The target is a thioesterase family protein from Roseobacteraceae, possibly a single domain of it: MKQDLQIGQCHTLTSVAEPSRSAMALASQGEALPDVFATPFMIADMERACAALLDPLLNSNEVSVGARIEVSHTAPTPIGSAVSATATFTEHAGALYWFDVIAQDAAGQIGKGRIARAIVDRATLMSTAGARG

The starting binder is a miniprotein of 75 residues: SSEEEFNELLLEPSFMELITKMFEEALKNGKDTSDFKKFFRKLFGIPGLDGFNGTYVIEITEELKAELLEIYKKQ

Predicted structure:
Amino acid sequence: MKQDLQIGQCHTLTSVAEPSRSAMALASQGEALPDVFATPFMIADMERACAALLDPLLNSNEVSVGARIEVSHTAPTPIGSAVSATATFTEHAGALYWFDVIAQDAAGQIGKGRIARAIVDRATLMSTAGARG
Amino acid sequence: SSEEEFNELLLEPSFMELITKMFEEALKNGKDTSDFKKFFRKLFGIPGLDGFNGTYVIEITEELKAELLEIYKKQ
């Protein structure tokens, strides 16, 4: 990396709970899921917020990759509502960069947890993935 | 090749962002989404998709990436 993250450094991004991101869109035949913002999309927003902290600091040969996701989704959000995800850098432990994550809507917090990311060499990643095929 | 294309997609910053983009693209193009829905159930279960009360621990393993690759190949 070009420089280290500072503990407590944060990034917030916003998105909209669009119909394609509804739990209803994920329902299988015969299931009745509500028309609310689905968990995978909340987590994707959280991951993007973590990556936004790392991306400006990566050398040209480096990429950040997800290692672990530990989150709770505890409040429903209506489709059409604005949502946000905030990542806060908390710890560099071994190969892992840890982030506290919070998601919110207009009524308050809808999810929280922590996410670990690793920084890897782009060429090594591509070689390892290709060799497994 | 499809595997080379998938490996380029793994350079996306987020595993969950990748699978959710693939799902939305499949929906947009009217493609079969049943494999995506099974994969999301593996990760979250049904009650966990809607924000009412779910806690998730997901380790991004080579096995999970290989499962996603198989879904990508069908697209």

The site has two main parts. The binder's helices lie over a helical surface of the target that includes Leu26, Pro40, Phe41 and Glu47, while a binder strand runs along the target strand from Ala67 to His73. The binder's first helix also reaches the target's Val63 and Met126.

Every structure and outcome here is computed; none is measured. Each round swaps binder residues in the best design so far and is judged against that design.

## Round 1: Gly48 and Tyr56

We begin with Gly48 to Thr and Tyr56 to Ile. Gly48 hydrogen-bonds through its backbone to the target's Thr39, and Tyr56 rests against that same residue while pairing with the backbone of Val71.

The pair is predicted to weaken binding, so we drop it. Both positions lose Thr39, and the binder's Gly54 loses its backbone bond to the target's His73. Either swap could have loosened the strand.

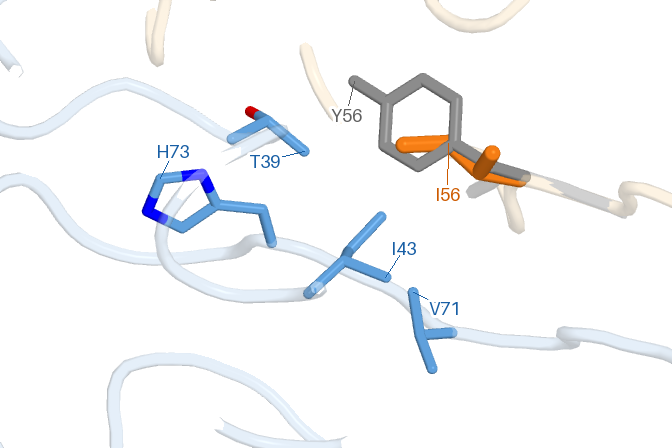
Tyr56 to Ile near the target's Thr39, Ile43, Val71 and His73, with the old side chain gray, the new one orange and target residues blue. Here and below, any dashes link polar atoms that lie close in one sampled model; a bond that most other predictions lack is treated as absent in the text.

## Round 2: Glu3 and Gly51

Next come Glu3 to Asp and Gly51 to Thr. Glu3 only grazes the target's tail, while Gly51 makes a backbone bond with the target's Ala75.

The score is essentially unchanged, and neither swap stays. Neither new residue holds a steady contact, which suggests that the Ala75 bond is dispensable.

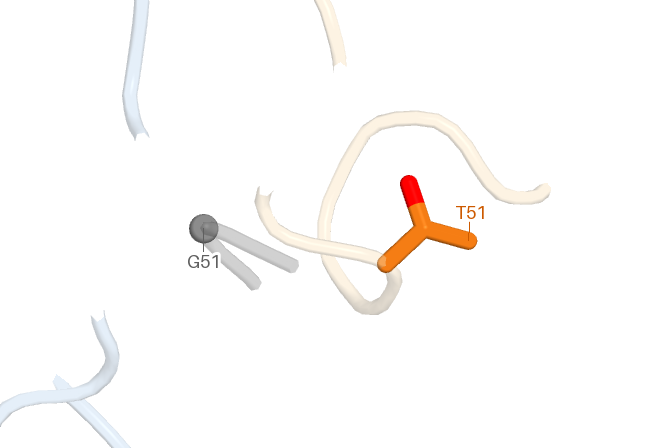
Gly51 to Thr, with the old binder laid onto the new pose and no target residue close enough to draw.

## Round 3: Leu11 and Leu27

Now we try Leu11 to Ile and Leu27 to Lys. Leu11 nestles among the target's Val63, Arg122, Leu125 and Met126; Leu27 just brushes Ser20 and Ala25.

The calculation has no real preference, so both leucines remain. Ile11 makes only light contact and Lys27 nothing lasting, hinting that snug packing here is optional.

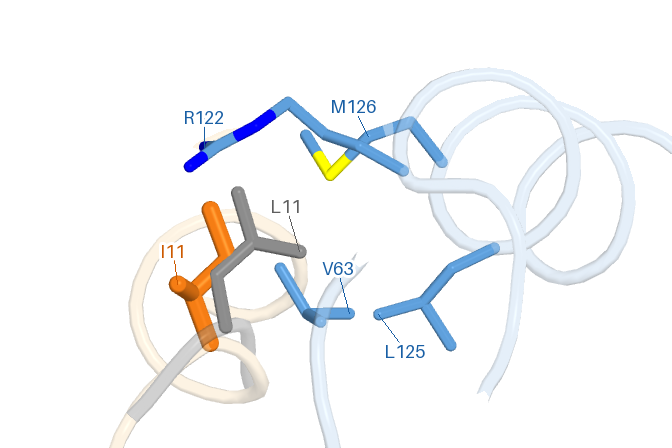
Leu11 to Ile beside the target's Val63, Arg122, Leu125 and Met126.

## Round 4: Leu11 and Leu49

Here the swaps are Leu11 to Ala, in that same patch, and Leu49 to Phe. Leu49 lies against the target's Leu26 and Pro40 and bonds to the backbone of Thr39.

Predicted binding holds about level, and we keep neither. Ala11 retains only the target's Val63, while Phe49 trades its old partners for Pro76. That new contact may offset the losses.

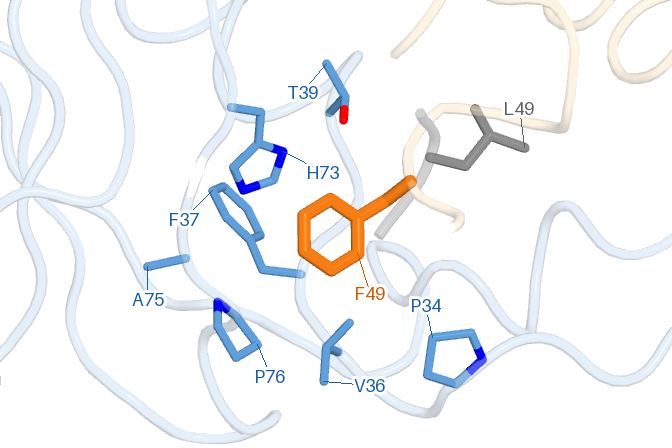
Leu49 to Phe among target residues including Pro34, Phe37, Thr39 and Pro76.

## Round 5: Phe44 and Gly51

We change Phe44 to Thr and Gly51 to Ala. Phe44 covers the target's Thr39, Pro40 and Ile43, and Gly51 has its bond to Ala75.

This is a tie by the score, and the design stands. Thr44 still reaches the target's Thr39 and Pro40, and the binder's Ala51 meets His73. An aromatic ring seems unnecessary at position 44.

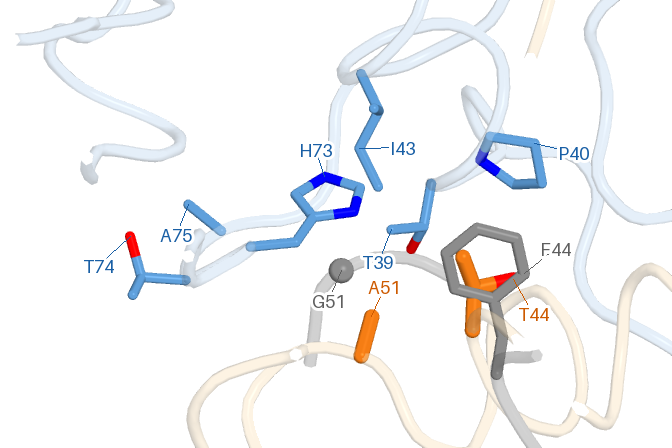
Phe44 to Thr and Gly51 to Ala, with the target's Thr39, Pro40, Ile43, His73 and Ala75.

## Round 6: Phe15 and Leu49

This round combines Phe15 to Tyr with Leu49 to Phe. Phe15 hardly reaches the target's Glu47; Leu49 holds Leu26, Pro40 and Thr39.

The variant is disfavored by the calculation and set aside. Phe49 keeps only the target's Leu26, Tyr15 has no stable partner, and the binder's Met16 loses its bond to Glu47. Since Phe49 was tolerated in round 4, its cost may depend on the accompanying swap.

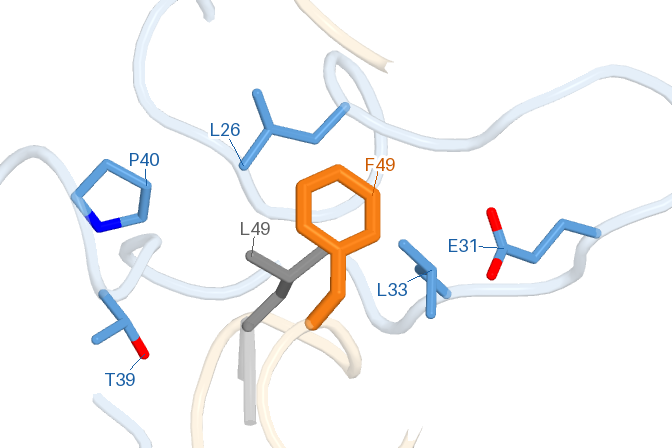
Leu49 to Phe near the target's Leu26, Leu33, Thr39 and Pro40.

## Round 7: Met16 and Phe23

In the second helix, we take Met16 to Ser and Phe23 to Trp. Met16 spans the target's Pro40, Ile43 and Ala44, with a backbone bond to Glu47. Phe23 sits against Ala25, Leu26 and Phe41.

We expect a weaker binder, and discard it. Both new residues add hydrogen bonds, but the binder's Ser16 and Thr20 no longer reach the target's Pro40. The polar gains probably fail to repay the lost nonpolar packing.

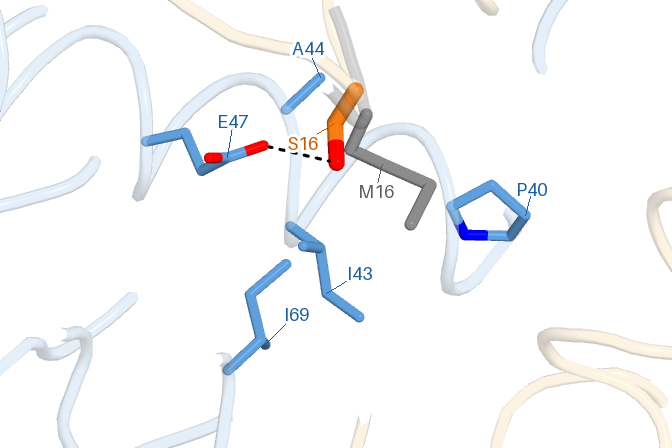
Met16 to Ser with the target's Pro40, Ile43, Ala44 and Glu47.

## Round 8: Met16 and Gly54

Now it is Met16 to Tyr and Gly54 to Asn. Met16 occupies the patch beside the target's Pro40, and Gly54 pairs with the backbone of His73.

Together they are predicted to weaken binding sharply, and both go. Tyr16 reaches the target's Ile69 but gives up Pro40 and the Glu47 bond, while Asn54 loses the His73 pairing. Both parts of the site suffer, so we cannot apportion the blame.

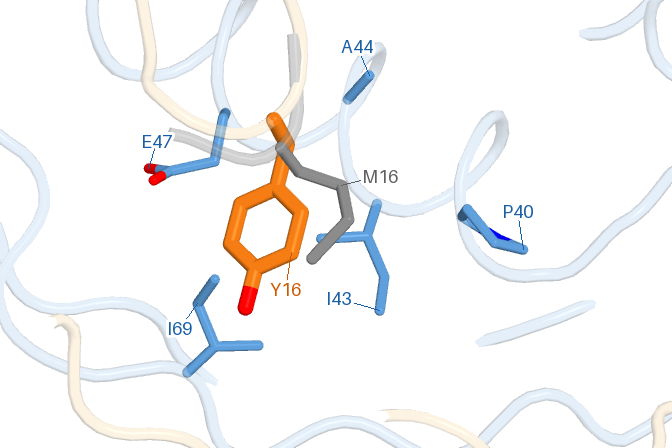
Met16 to Tyr among the target's Pro40, Ile43, Ala44, Glu47 and Ile69.

## Round 9: Met16 and Thr20

We pair Met16 to Trp with Thr20 to Leu. Both original residues touch the target's Pro40, and Thr20 also meets Phe41.

The result is far inferior by the score and is rejected. Leu20 preserves threonine's contacts, but Trp16, like tyrosine, leaves the target's Pro40 and loses the Glu47 bond. Slender, flexible methionine probably fits where a rigid ring cannot, though Leu20 may contribute.

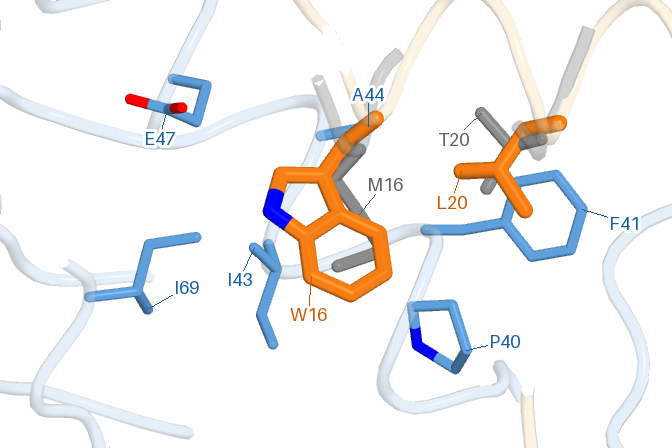
Met16 to Trp and Thr20 to Leu, with the target's Pro40, Phe41, Ile43, Glu47 and Ile69.

## Round 10: Glu3 and Phe23

Glu3 to Asp returns, alongside Phe23 to Leu. Glu3 is at the fringe, while Phe23 contacts the target's Ala25, Leu26 and Phe41.

The calculation finds little difference, so nothing carries forward. Asp3 has no regular partner and Leu23 merely skims the target's Leu26. The binder's Leu10 picks up Met126 and Ala129, perhaps compensating.

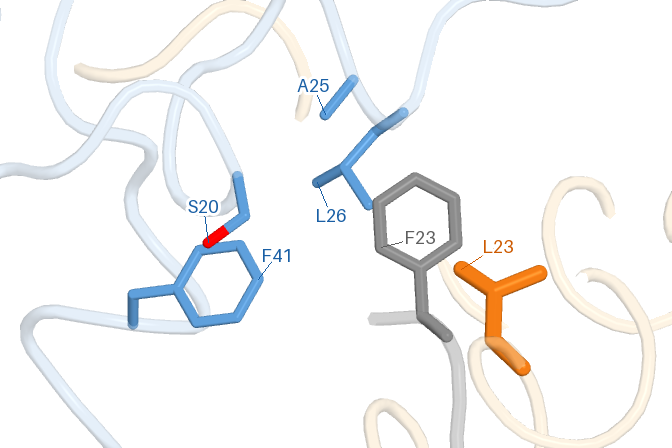
Phe23 to Leu near the target's Ser20, Ala25, Leu26 and Phe41.

## Round 11: Glu17 and Lys37

Two charged residues change: Glu17 to Tyr and Lys37 to Glu. Glu17 leans on the target's Arg48; Lys37 lies along Leu26 and Ala27, bonding to the latter's backbone.

Binding is predicted to stay much the same, and we move on without them. Tyr17 adds contacts with the target's Ala44 and Glu47, and Glu37 bonds to Ser28 instead. Gains and losses may simply balance.

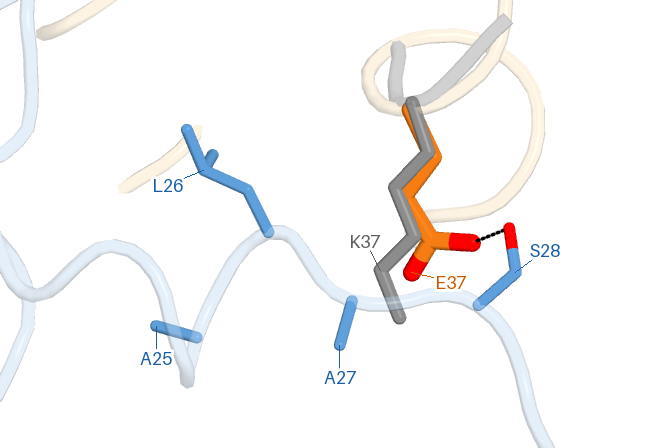
Lys37 to Glu beside the target's Ala25, Leu26, Ala27 and Ser28.

## Round 12: Leu49 and Ile60

We test Leu49 to Phe with Ile60 to Leu. Leu49 has its hold on the target's Leu26, Pro40 and Thr39, while Ile60 touches Gly66 and pairs with Ala67.

This design is expected to be a weaker binder, so it is dropped. Leu60 reproduces the old contacts, and Phe49 keeps its packing but loses the Thr39 bond. That bond also vanished harmlessly in round 4, so the contacts leave the decline partly unexplained.

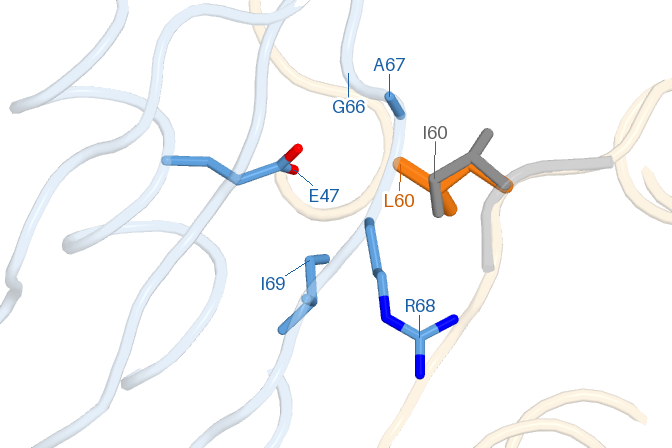
Ile60 to Leu with the target's Glu47, Gly66, Ala67, Arg68 and Ile69.

## Round 13: Gly54 and Ile58

Along the strand, we make Gly54 to Pro and Ile58 to Ala. These positions pair with the backbones of the target's His73 and Ile69, respectively.

The calculation strongly disfavors the combination, and we leave it behind. Ala58 keeps its bond, but Pro54 loses the target's His73. Proline has no backbone NH to donate; since asparagine also lost this pairing, the position may need glycine's small size or flexibility.

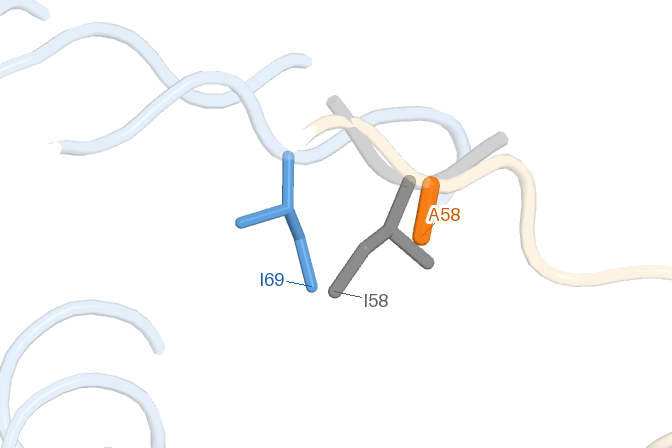
Ile58 to Ala next to the target's Ile69.

## Round 14: Leu11 and Phe23

Next are Leu11 to Gln and Phe23 to Trp. Leu11 sits in the target's patch around Val63 and Met126, and Phe23 in the one around Leu26 and Phe41.

The outcome is inferior by the score, and neither is retained. Gln11 bonds to the target's Arg122 but leaves Val63 and Leu125. As in round 7, Trp23 bonds to Ser20 while the binder's Thr20 and Glu24 lose Pro40 and Phe41, respectively. The bulkier ring may displace its helix.

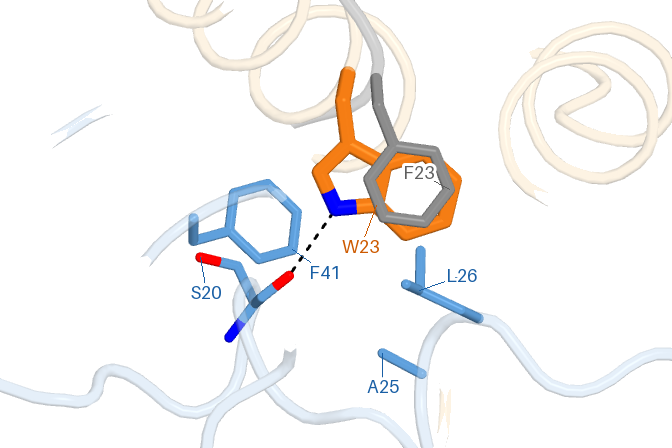
Phe23 to Trp with the target's Ser20, Ala25, Leu26 and Phe41.

## Round 15: Phe44 and Thr55

Here we have Phe44 to Arg and Thr55 to Ser. Phe44 rests on the target's Thr39, Pro40 and Ile43, and Thr55 hydrogen-bonds to Ser72.

The score hardly moves, leaving the design as it is. Ser55 keeps the hydroxyl and the bond. Arg44 makes no lasting contact, again suggesting that the phenylalanine contributes less than its position implies.

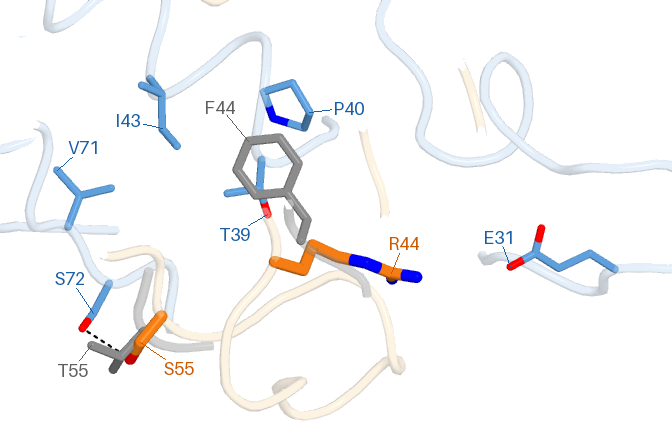
Phe44 to Arg and Thr55 to Ser, with the target's Thr39, Pro40, Ile43 and Ser72.

## Round 16: Glu4 and Ile19

Now consider Glu4 to Lys and Ile19 to Ala. Neither residue is in steady contact with the target.

These swaps are predicted to strengthen binding, and they give us a new best design so far. Neither new side chain engages the target, so contacts do not explain the gain. A change in the binder's own charge balance or helix packing is one possibility.

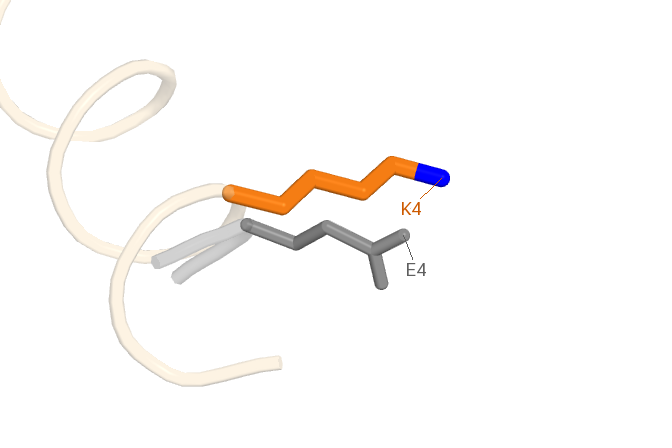
Glu4 to Lys, with no target residue near enough to draw.

## Round 17: Leu11 and Asp50

On that background, we try Leu11 to Ile and Asp50 to Ala. Leu11 now touches the target's Val63, Leu125 and Met126, and Asp50 lies against Pro34.

The variant is superior by the score, and both swaps carry forward. The contact partners stay the same. Alanine may suit the nonpolar proline ring better than a carboxylate does, but neither swap is tested alone.

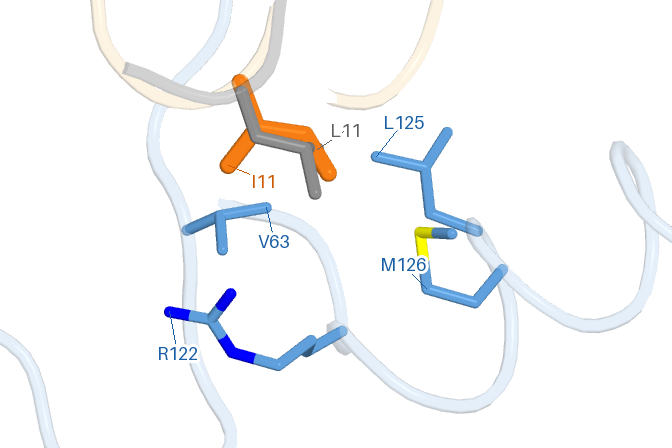
Leu11 to Ile among the target's Val63, Arg122, Leu125 and Met126.

## Round 18: Pro13 and Arg41

We turn to Pro13 to Phe and Arg41 to Gln. Pro13 has no steady partner in the current design. Arg41 bonds to the backbone of the target's Leu26 and forms a salt bridge with Glu31.

The calculation favors this pair, and we adopt it. Gln41 keeps Leu26 and hydrogen-bonds to the target's Ser28 and Glu31, plausibly because its amide can both donate and accept. Phe13 only brushes Arg48, but the binder's Glu12 gains a backbone bond to that residue, so removing proline may also help.

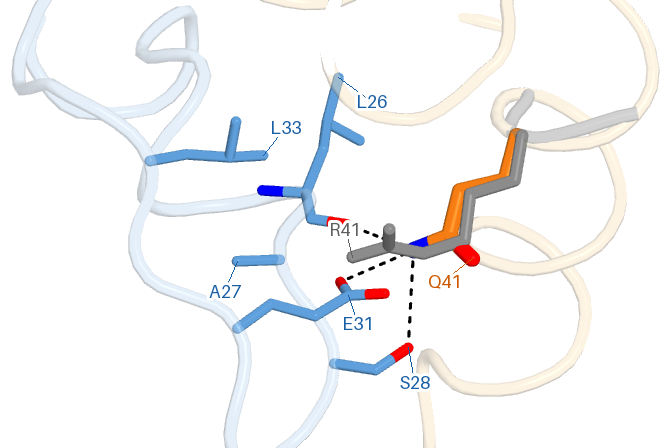
Arg41 to Gln beside the target's Leu26, Ala27, Ser28, Glu31 and Leu33.

## Round 19: Phe13 and Glu17

The swaps are Phe13 to Leu and Glu17 to Asp. Phe13 lightly touches the target's Arg48. Glu17 forms a salt bridge with it, rests on Ala44 and bonds through its backbone to Glu47.

Predicted binding is about equal, so we keep the previous design. Leu13 has no firm contact, and the shorter Asp17 loses Ala44 and the salt bridge while retaining the backbone bond. Neither the ring nor the bridge appears essential.

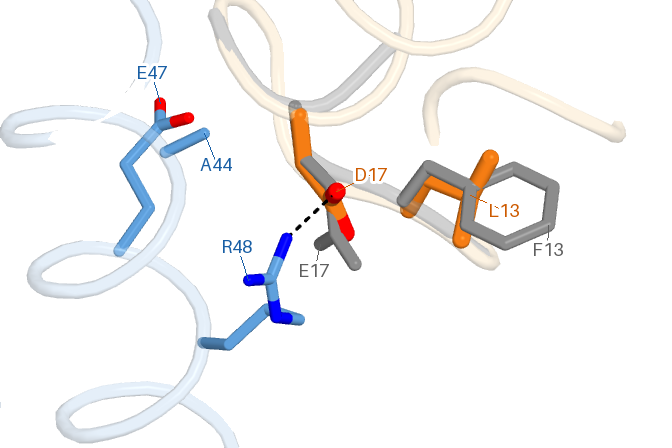
Glu17 to Asp and Phe13 to Leu, with the target's Ala44, Glu47 and Arg48.

## The resulting design

The best design overall comes from round 18: SSEKEFNELLIEFSFMELATKMFEEALKNGKDTSDFKKFFQKLFGIPGLAGFNGTYVIEITEELKAELLEIYKKQ

It carries Glu4 to Lys, Leu11 to Ile, Pro13 to Phe, Ile19 to Ala, Arg41 to Gln and Asp50 to Ala. It is far superior to the start by the score, and its interface is predicted with confidence.

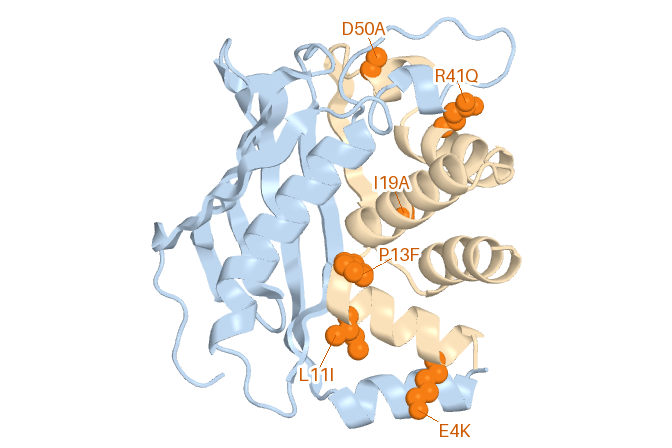
The whole final complex, with the target pale blue, the binder pale orange and side chains that differ from the start as orange spheres.

So what does this target want? The predictions favor a binder that covers the nonpolar surface around the target's Pro40 and pairs with its strand from Ala67 to His73. On the binder, that means flexible Met16, with its backbone bonded to the target's Glu47, and Gly54 opposite His73, followed by backbone pairing at positions 56, 58 and 60. Leucine is the safer choice at 49, and phenylalanine or leucine serves at 23.

Around that core, the favored design has a nonpolar residue at 11, neutral, polar glutamine at 41, alanine at 50 and no proline at 13, although each change arrived with a partner. Positions 17, 44 and 51 appear forgiving.

The predictions argue against serine or large rings at 16, tryptophan at 23, and asparagine or proline at 54, again judging from paired swaps. Above all, they favor preserving the packing against the target's Pro40 and the backbone bonds along its strand, rather than trading these for extra bulk or a new side-chain hydrogen bond.